# Side-chain preferences at a nanobody interface with DsrE

A methionine projects from a helix of the putative sulfurtransferase DsrE, offering a flexible, nonpolar surface next to a β-strand. In the starting nanobody, two binding loops, CDR2 and CDR3, met at this residue. All structures and binding outcomes described here were computational predictions, not measurements.

Target sequence: MAKLGILLTLGPFQFENWETASNVANAALDKGHEVQMFFYLDGVYNPIKCQTFPDWSVLPKDRFAELVKKGANIIACGVCVNARGLEKGKDYIDGVTVGGLPDFAQIMSEVDSLVTL

Starting nanobody: QVQLQESGGGLVQPGSSLRLSCAASGFTFGDYTMHWVRQAPGKGPEWVSIILDYPGLINYATSVKGRFSISRDNPSKTLYLQMNSLRPEDSAVYYCARPAGYYFVILKGGDFAYRGQGTQVTVSS

The predicted pose of the binder on its target:
């Protein structure tokens, strides 16, 4: 059993890094590994619940909701959230917590490796 | 060719401060996670601190947390370690280090694929 950290810094509007991050996270969870994710900078836009993408079969919010159900620990940086006018209770799917840089430092202390996307 | 060169070490008394520098060349410095690692005589390498390529994404070994501060200046390709409240147990050769990869970094077990020759820090009364 390994512990994997995932830092996601890009939003879903121009890039598909959320898809890569969720695929890596799902593969790790399916192998019985622990997954801890931190959303930073524009990455905090990925788990918002009111996005729609015409003709897409799967949305970022759905991928991250599935990861939460599978036991991933997902934290968004509160400074980044606030700077972007987002509110956890209003804008976010259930199961994503809001934290800060000390939470990311804790993630780095606990995980065996880190993927940055 | 990746090159790292540490400087700023010296002999100081307990409670003193020192600032270490690491000049980097041969790679895109701003893209990489960087570490400080130290090695005391007769001991294996000890990880000290990590800084990612994003400001504020930083961690420290518990033995130095609150006393040491890592920073980087990407335009000058320089990594820094500000060491305050130095103790005799901080005496070591200090190395800056770069991991082998950019997107994937091993945090446990050491990913110090590249390091310089080191700079000696000696803290004694």

Numbering is sequential along each chain and follows no antibody scheme. In CDR2, Ile50 rested on that methionine, target Met108, while binder Leu52, Tyr54 and Leu57 covered a patch including target Leu7, Tyr40 and Phe104. Binder Asn59 hydrogen-bonded to the helix, and CDR3 paired its backbone with that of target Asp112, Leu114 and Thr116. Each trial modified the best design so far and was compared with it in silico.

## The strand edge and adjoining patch

Trial 1 combined Leu52Phe with Val105Ile and was disfavored by the calculation. Binder Phe52 kept the leucine's contacts with target Phe104 and Leu114 and added Leu7 and Met108, but binder Tyr54 lost target Leu7. Binder Ile105 preserved the backbone bond to target Leu114. The ring may have crowded the patch, although its effect was not isolated. Neither substitution was kept.

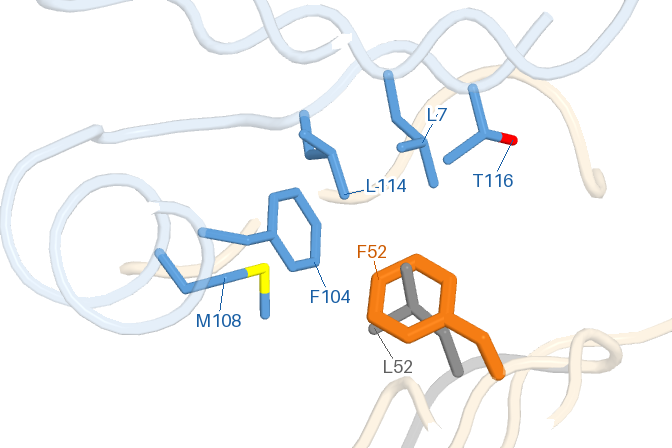
Leu52Phe, with the old side chain gray, the new one orange, and target Leu7, Phe104, Met108, Leu114 and Thr116 blue. These views use one predicted model apiece and draw its polar contacts as dashes; a bond that most other predictions lack is treated as absent in the text.

In trial 2, Phe104Ile with Val105Ile was predicted to improve binding, and both were carried forward. Binder position 104 exchanged its packing against target Ser113 and Val115 for glancing contacts, whereas binder Ile105 now lay against target Leu114 as well as bonding to its backbone. Isoleucine is β-branched and suits extended strands, which may have helped at either position.

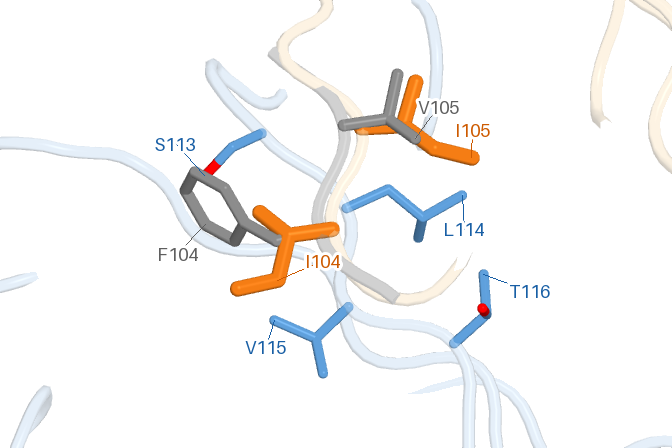
Phe104Ile and Val105Ile beside target Ser113, Leu114, Val115 and Thr116.

Trial 3 introduced Gly56Ile and Ile104Val, and computed binding fell sharply. Binder residue 56 shifted from grazing target Leu101 to grazing Tyr40, while binder Val104 kept the same faint strand contacts. These differences explained little, though the loop may have needed glycine's backbone freedom. The pair was discarded.

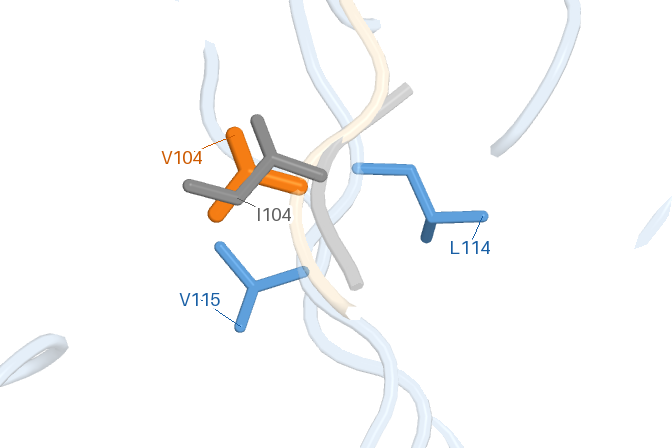
Ile104Val near target Leu114 and Val115.

Tyr102Ile and Ile104Phe, in trial 4, were favored by the calculation and joined the best design so far. The restored phenylalanine again covered target Ser113 and Val115, although binder Ile105 lost its side-chain contact with target Leu114. Binder Ile102 retained the tyrosine's backbone hydrogen bond to target Thr116. The gain could not be assigned to either substitution alone.

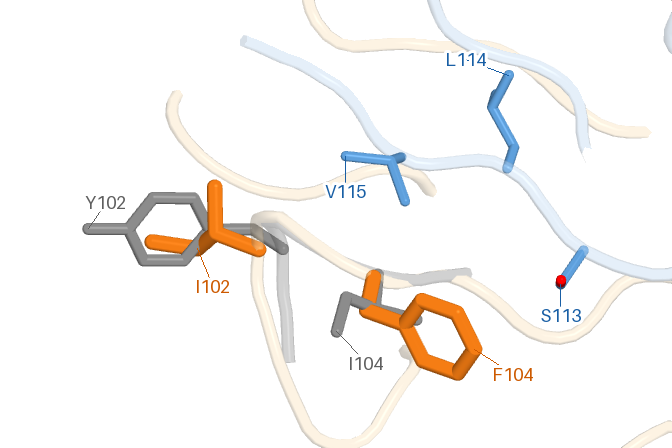
Tyr102Ile and Ile104Phe with target Ser113, Leu114 and Val115.

## The helix face

Trial 5 paired Leu107Phe with Gly110Leu and was predicted to impair binding severely. Binder Leu107 had nestled among target Met108, Ser113 and Leu114 while bonding to the Asp112 backbone. Phenylalanine reached only target Met108 and Val111 and lost that bond, and binder Lys108 lost its bond to target Glu110. The ring probably fitted poorly, but replacing binder Gly110, which had no stable target contact, could also have strained the loop. Both were dropped.

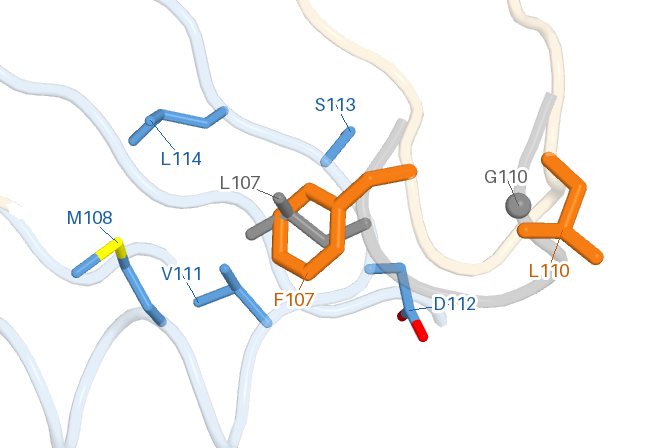
Leu107Phe and Gly110Leu with target Met108, Val111, Asp112, Ser113 and Leu114.

With Gly56Asn and Asn59Leu in trial 6, computed binding went down steeply, and neither was retained. Binder Asn59 had hydrogen-bonded to target Ser109 and the Ala105 backbone. Leucine, whose side chain cannot form such bonds, settled against target Phe104 instead. Binder Asn56 made no lasting contact, and binder Tyr54 left target Tyr40 and Leu41. Losing a polar anchor may have let CDR2 slip.

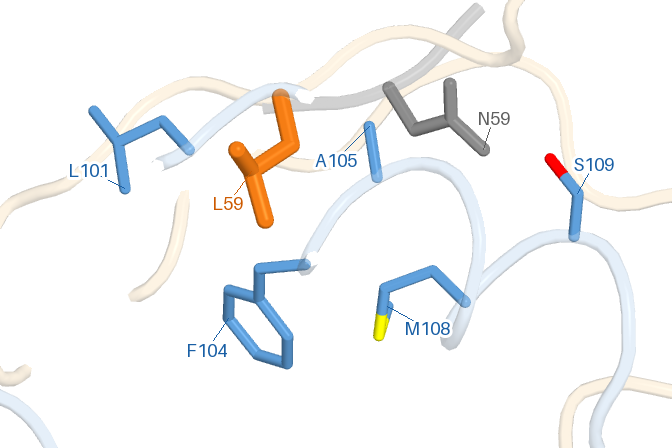
Asn59Leu beside target Leu101, Phe104, Ala105, Met108 and Ser109.

Trial 7, Asn59Leu with Leu107Ala, was strongly disfavored by the calculation and set aside. The helix hydrogen bonds again disappeared as binder Leu59 lay against target Leu101 and Phe104. Binder Ala107 still touched target Met108 but gave up Ser113, Leu114 and the Asp112 backbone bond. Both loops therefore appeared to have lost an anchor.

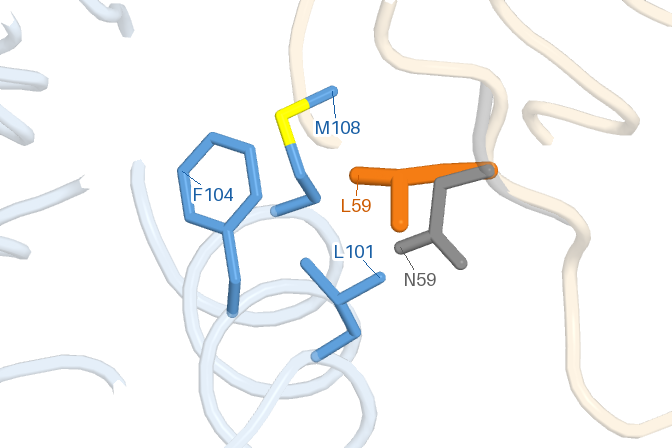
Asn59Leu near target Leu101, Phe104 and Met108, with the old binder superimposed on the new pose.

Ile50Pro and Phe104Tyr, in trial 8, were predicted to impair binding greatly and were rejected. The isoleucine had contacted target Met108, and the phenylalanine target Ser113 and Val115. The variant could not be placed reliably on DsrE, leaving no new contacts to interpret. Proline lacks an amide hydrogen and may have disturbed the nanobody's own strand.

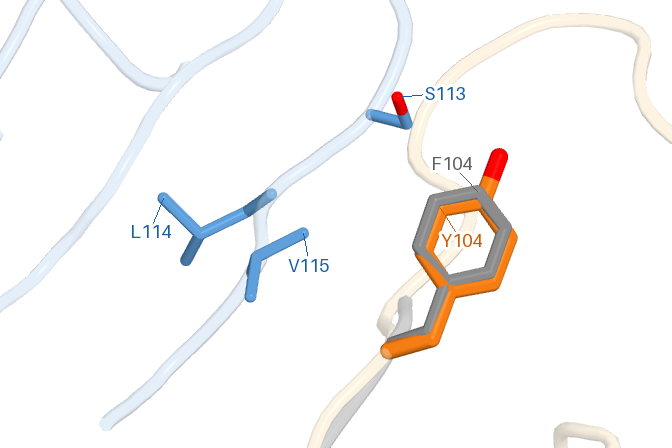
Phe104Tyr with target Ser113, Leu114 and Val115.

## The CDR2 tip and the CDR3 strand

Trial 9 brought in Pro55Ile and Ile106Asp, which lowered computed binding substantially and were not kept. Binder Pro55 had made a backbone hydrogen bond to target Tyr40. Isoleucine instead leaned on target Thr9 and Tyr40, while binder Tyr54 lost both of these and Leu41, suggesting a rearranged loop tip. Binder Asp106 only brushed target Asp112 and Ser113, as before, but like charges may have repelled.

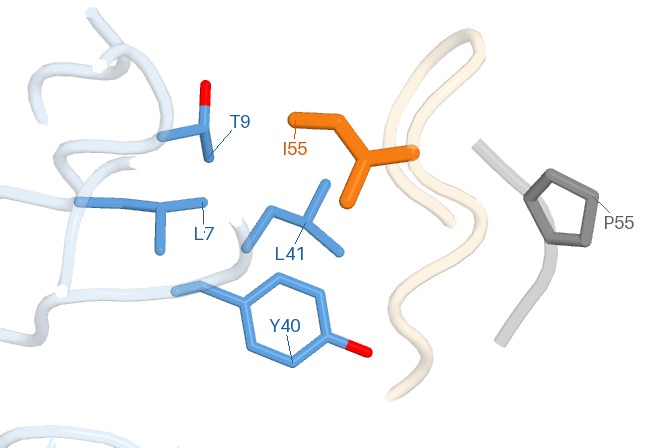
Pro55Ile near target Leu7, Thr9, Tyr40 and Leu41, with the old binder superimposed on the new pose.

In trial 10, Ile58Tyr with Leu107Asn was heavily disfavored by the calculation and discarded. Binder residue 58 remained peripheral, skimming target Met108. Binder Asn107 lost the leucine's packing and backbone bond, and binder Ile106 took up contacts with target Met108 and Leu114. CDR3 had apparently shifted register, perhaps because a polar amide was ill suited to this nonpolar surface.

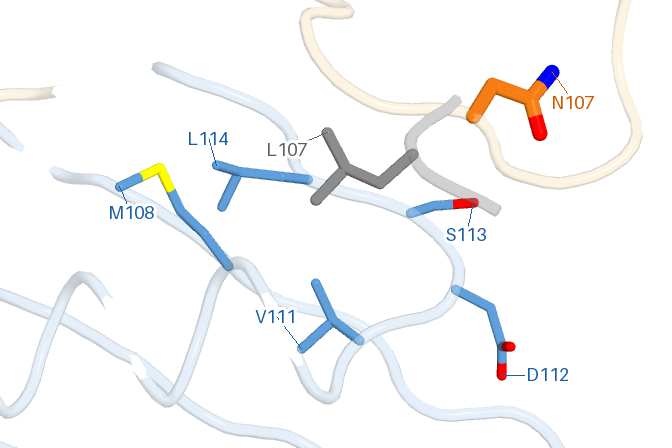
Leu107Asn with target Met108, Val111, Asp112, Ser113 and Leu114.

Tyr103Phe and Ile105Val, in trial 11, were predicted to impair binding, so the best design so far stood. The two binder positions kept their backbone bonds to target Thr116 and Leu114, respectively. The contacts did not reveal why removing a hydroxyl and one carbon was costly.

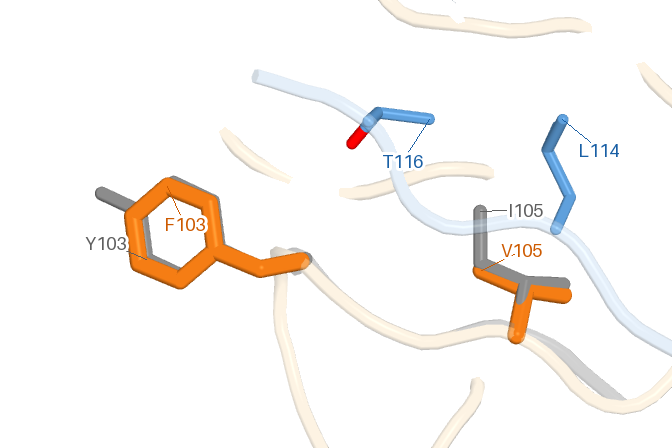
Tyr103Phe and Ile105Val alongside target Leu114 and Thr116.

Trial 12 combined Phe104Ile with Phe112Tyr and left computed binding essentially unchanged, so neither was adopted. Binder Ile104 touched the strand only lightly, while binder Ile105 regained its packing against target Leu114, possibly offsetting the lost ring. Binder residue 112 had no persistent target contact in either form.

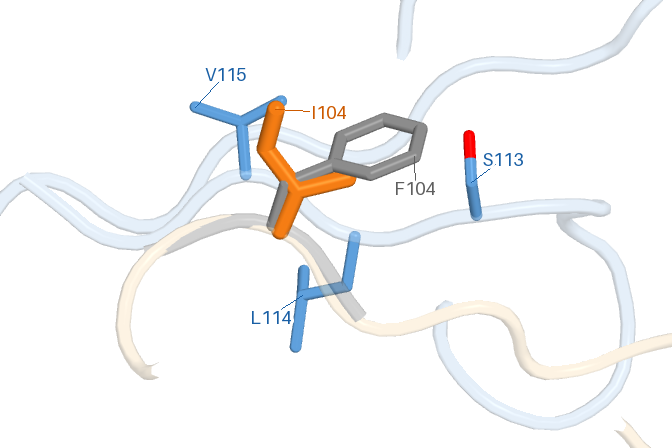
Phe104Ile beside target Ser113, Leu114 and Val115.

With Asp53Pro and Ile106Arg in trial 13, computed binding went up, and both were carried forward. The contacts offered no clear reason: binder residue 53 still lacked a stable partner, binder Arg106 merely grazed target Asp112 and Ser113, and binder Tyr54 lost target Leu41. Proline might have stiffened CDR2, or arginine might have complemented the nearby negative charge, although no salt bridge to it appeared.

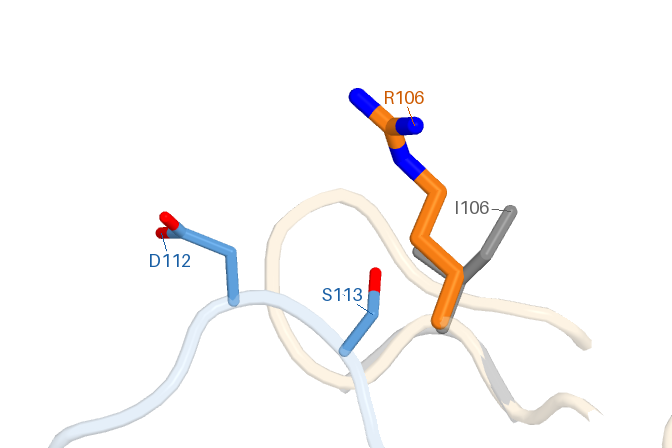
Ile106Arg near target Asp112 and Ser113.

## The nonpolar surface between helix and sheet

Trial 14, Pro55Leu with Leu57Tyr, was predicted to impair binding markedly and was rejected. Binder Leu55 lost the backbone bond to target Tyr40 and occupied the patch of target Leu7, Tyr40 and Phe104 formerly covered by binder Leu57. The new tyrosine moved onto target Met108, which binder Ile50 vacated, and binder Asn59 lost its hold on target Ala105. The larger side chains seemed to have displaced their neighbors.

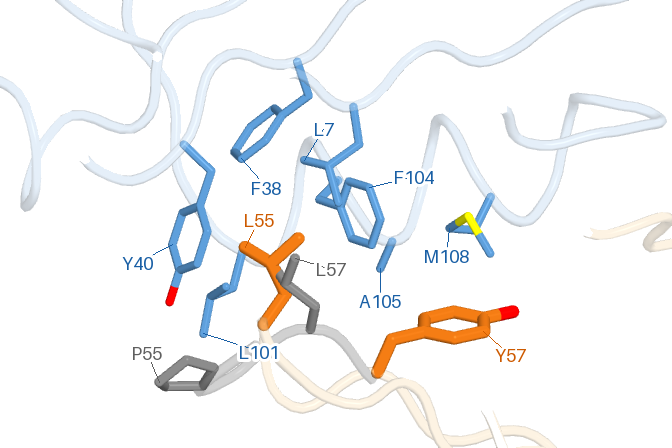
Pro55Leu and Leu57Tyr among target residues including Leu7, Tyr40, Phe104 and Met108.

Leu52Phe and Leu107Gly, in trial 15, sent computed binding far down and were not retained. Both leucines had contacted target Leu114, with the first also reaching target Phe104 and the second Met108. No trustworthy arrangement of the complex emerged. Crowding in CDR2 and a cavity under CDR3 were plausible causes, but could not be separated.

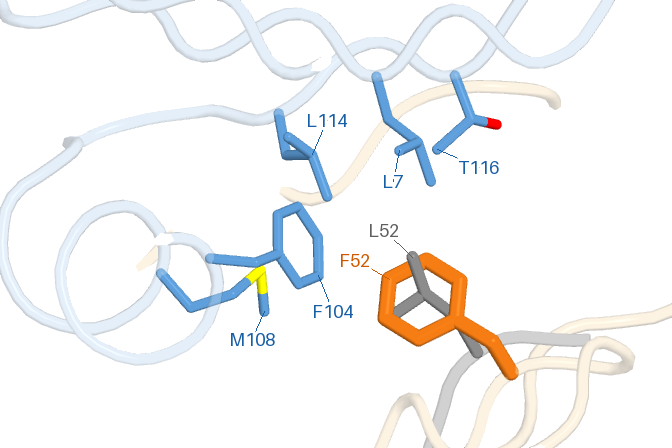
Leu52Phe with target Leu7, Phe104, Met108, Leu114 and Thr116.

## The whole interface

The best design overall came from trial 13 and differed from the start by Asp53Pro, Tyr102Ile, Val105Ile and Ile106Arg. The calculation favored it over the starting nanobody by a wide margin, and its interface was predicted with confidence.

Final nanobody: QVQLQESGGGLVQPGSSLRLSCAASGFTFGDYTMHWVRQAPGKGPEWVSIILPYPGLINYATSVKGRFSISRDNPSKTLYLQMNSLRPEDSAVYYCARPAGIYFIRLKGGDFAYRGQGTQVTVSS

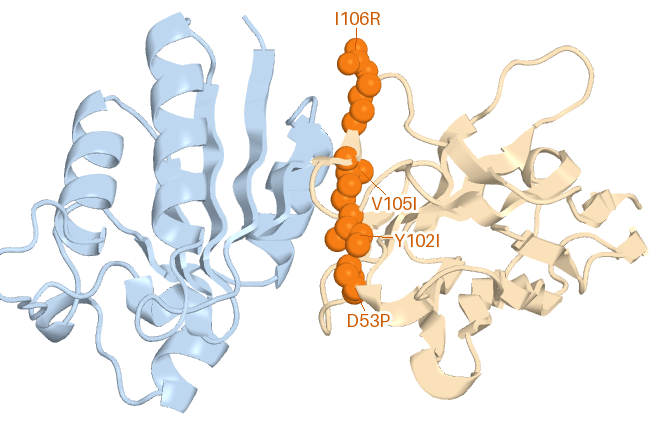
The final complex, with DsrE pale blue, the nanobody pale orange and side chains that differ from the start as orange spheres.

The predictions favored a binder whose CDR3 backbone paired with target Asp112, Leu114 and Thr116, with a leucine at binder position 107 bridging target Met108 and Leu114. In CDR2, they favored aliphatic Ile50, Leu52 and Leu57 over the nonpolar surface, a tip of Tyr54, Pro55 and Gly56, and polar Asn59 bonded to the target helix. Binder position 104 accepted phenylalanine or isoleucine. Binder Pro53, Ile102, Tyr103, Ile105 and Arg106 belonged to the preferred combinations, though substitutions always came in pairs and individual contributions remained inferred.

The changes to avoid, by these predictions, were aromatic rings in place of the binder's interface leucines, small or polar residues at its position 107, proline at 50, leucine at 59, and larger replacements for the proline and glycine at the CDR2 tip.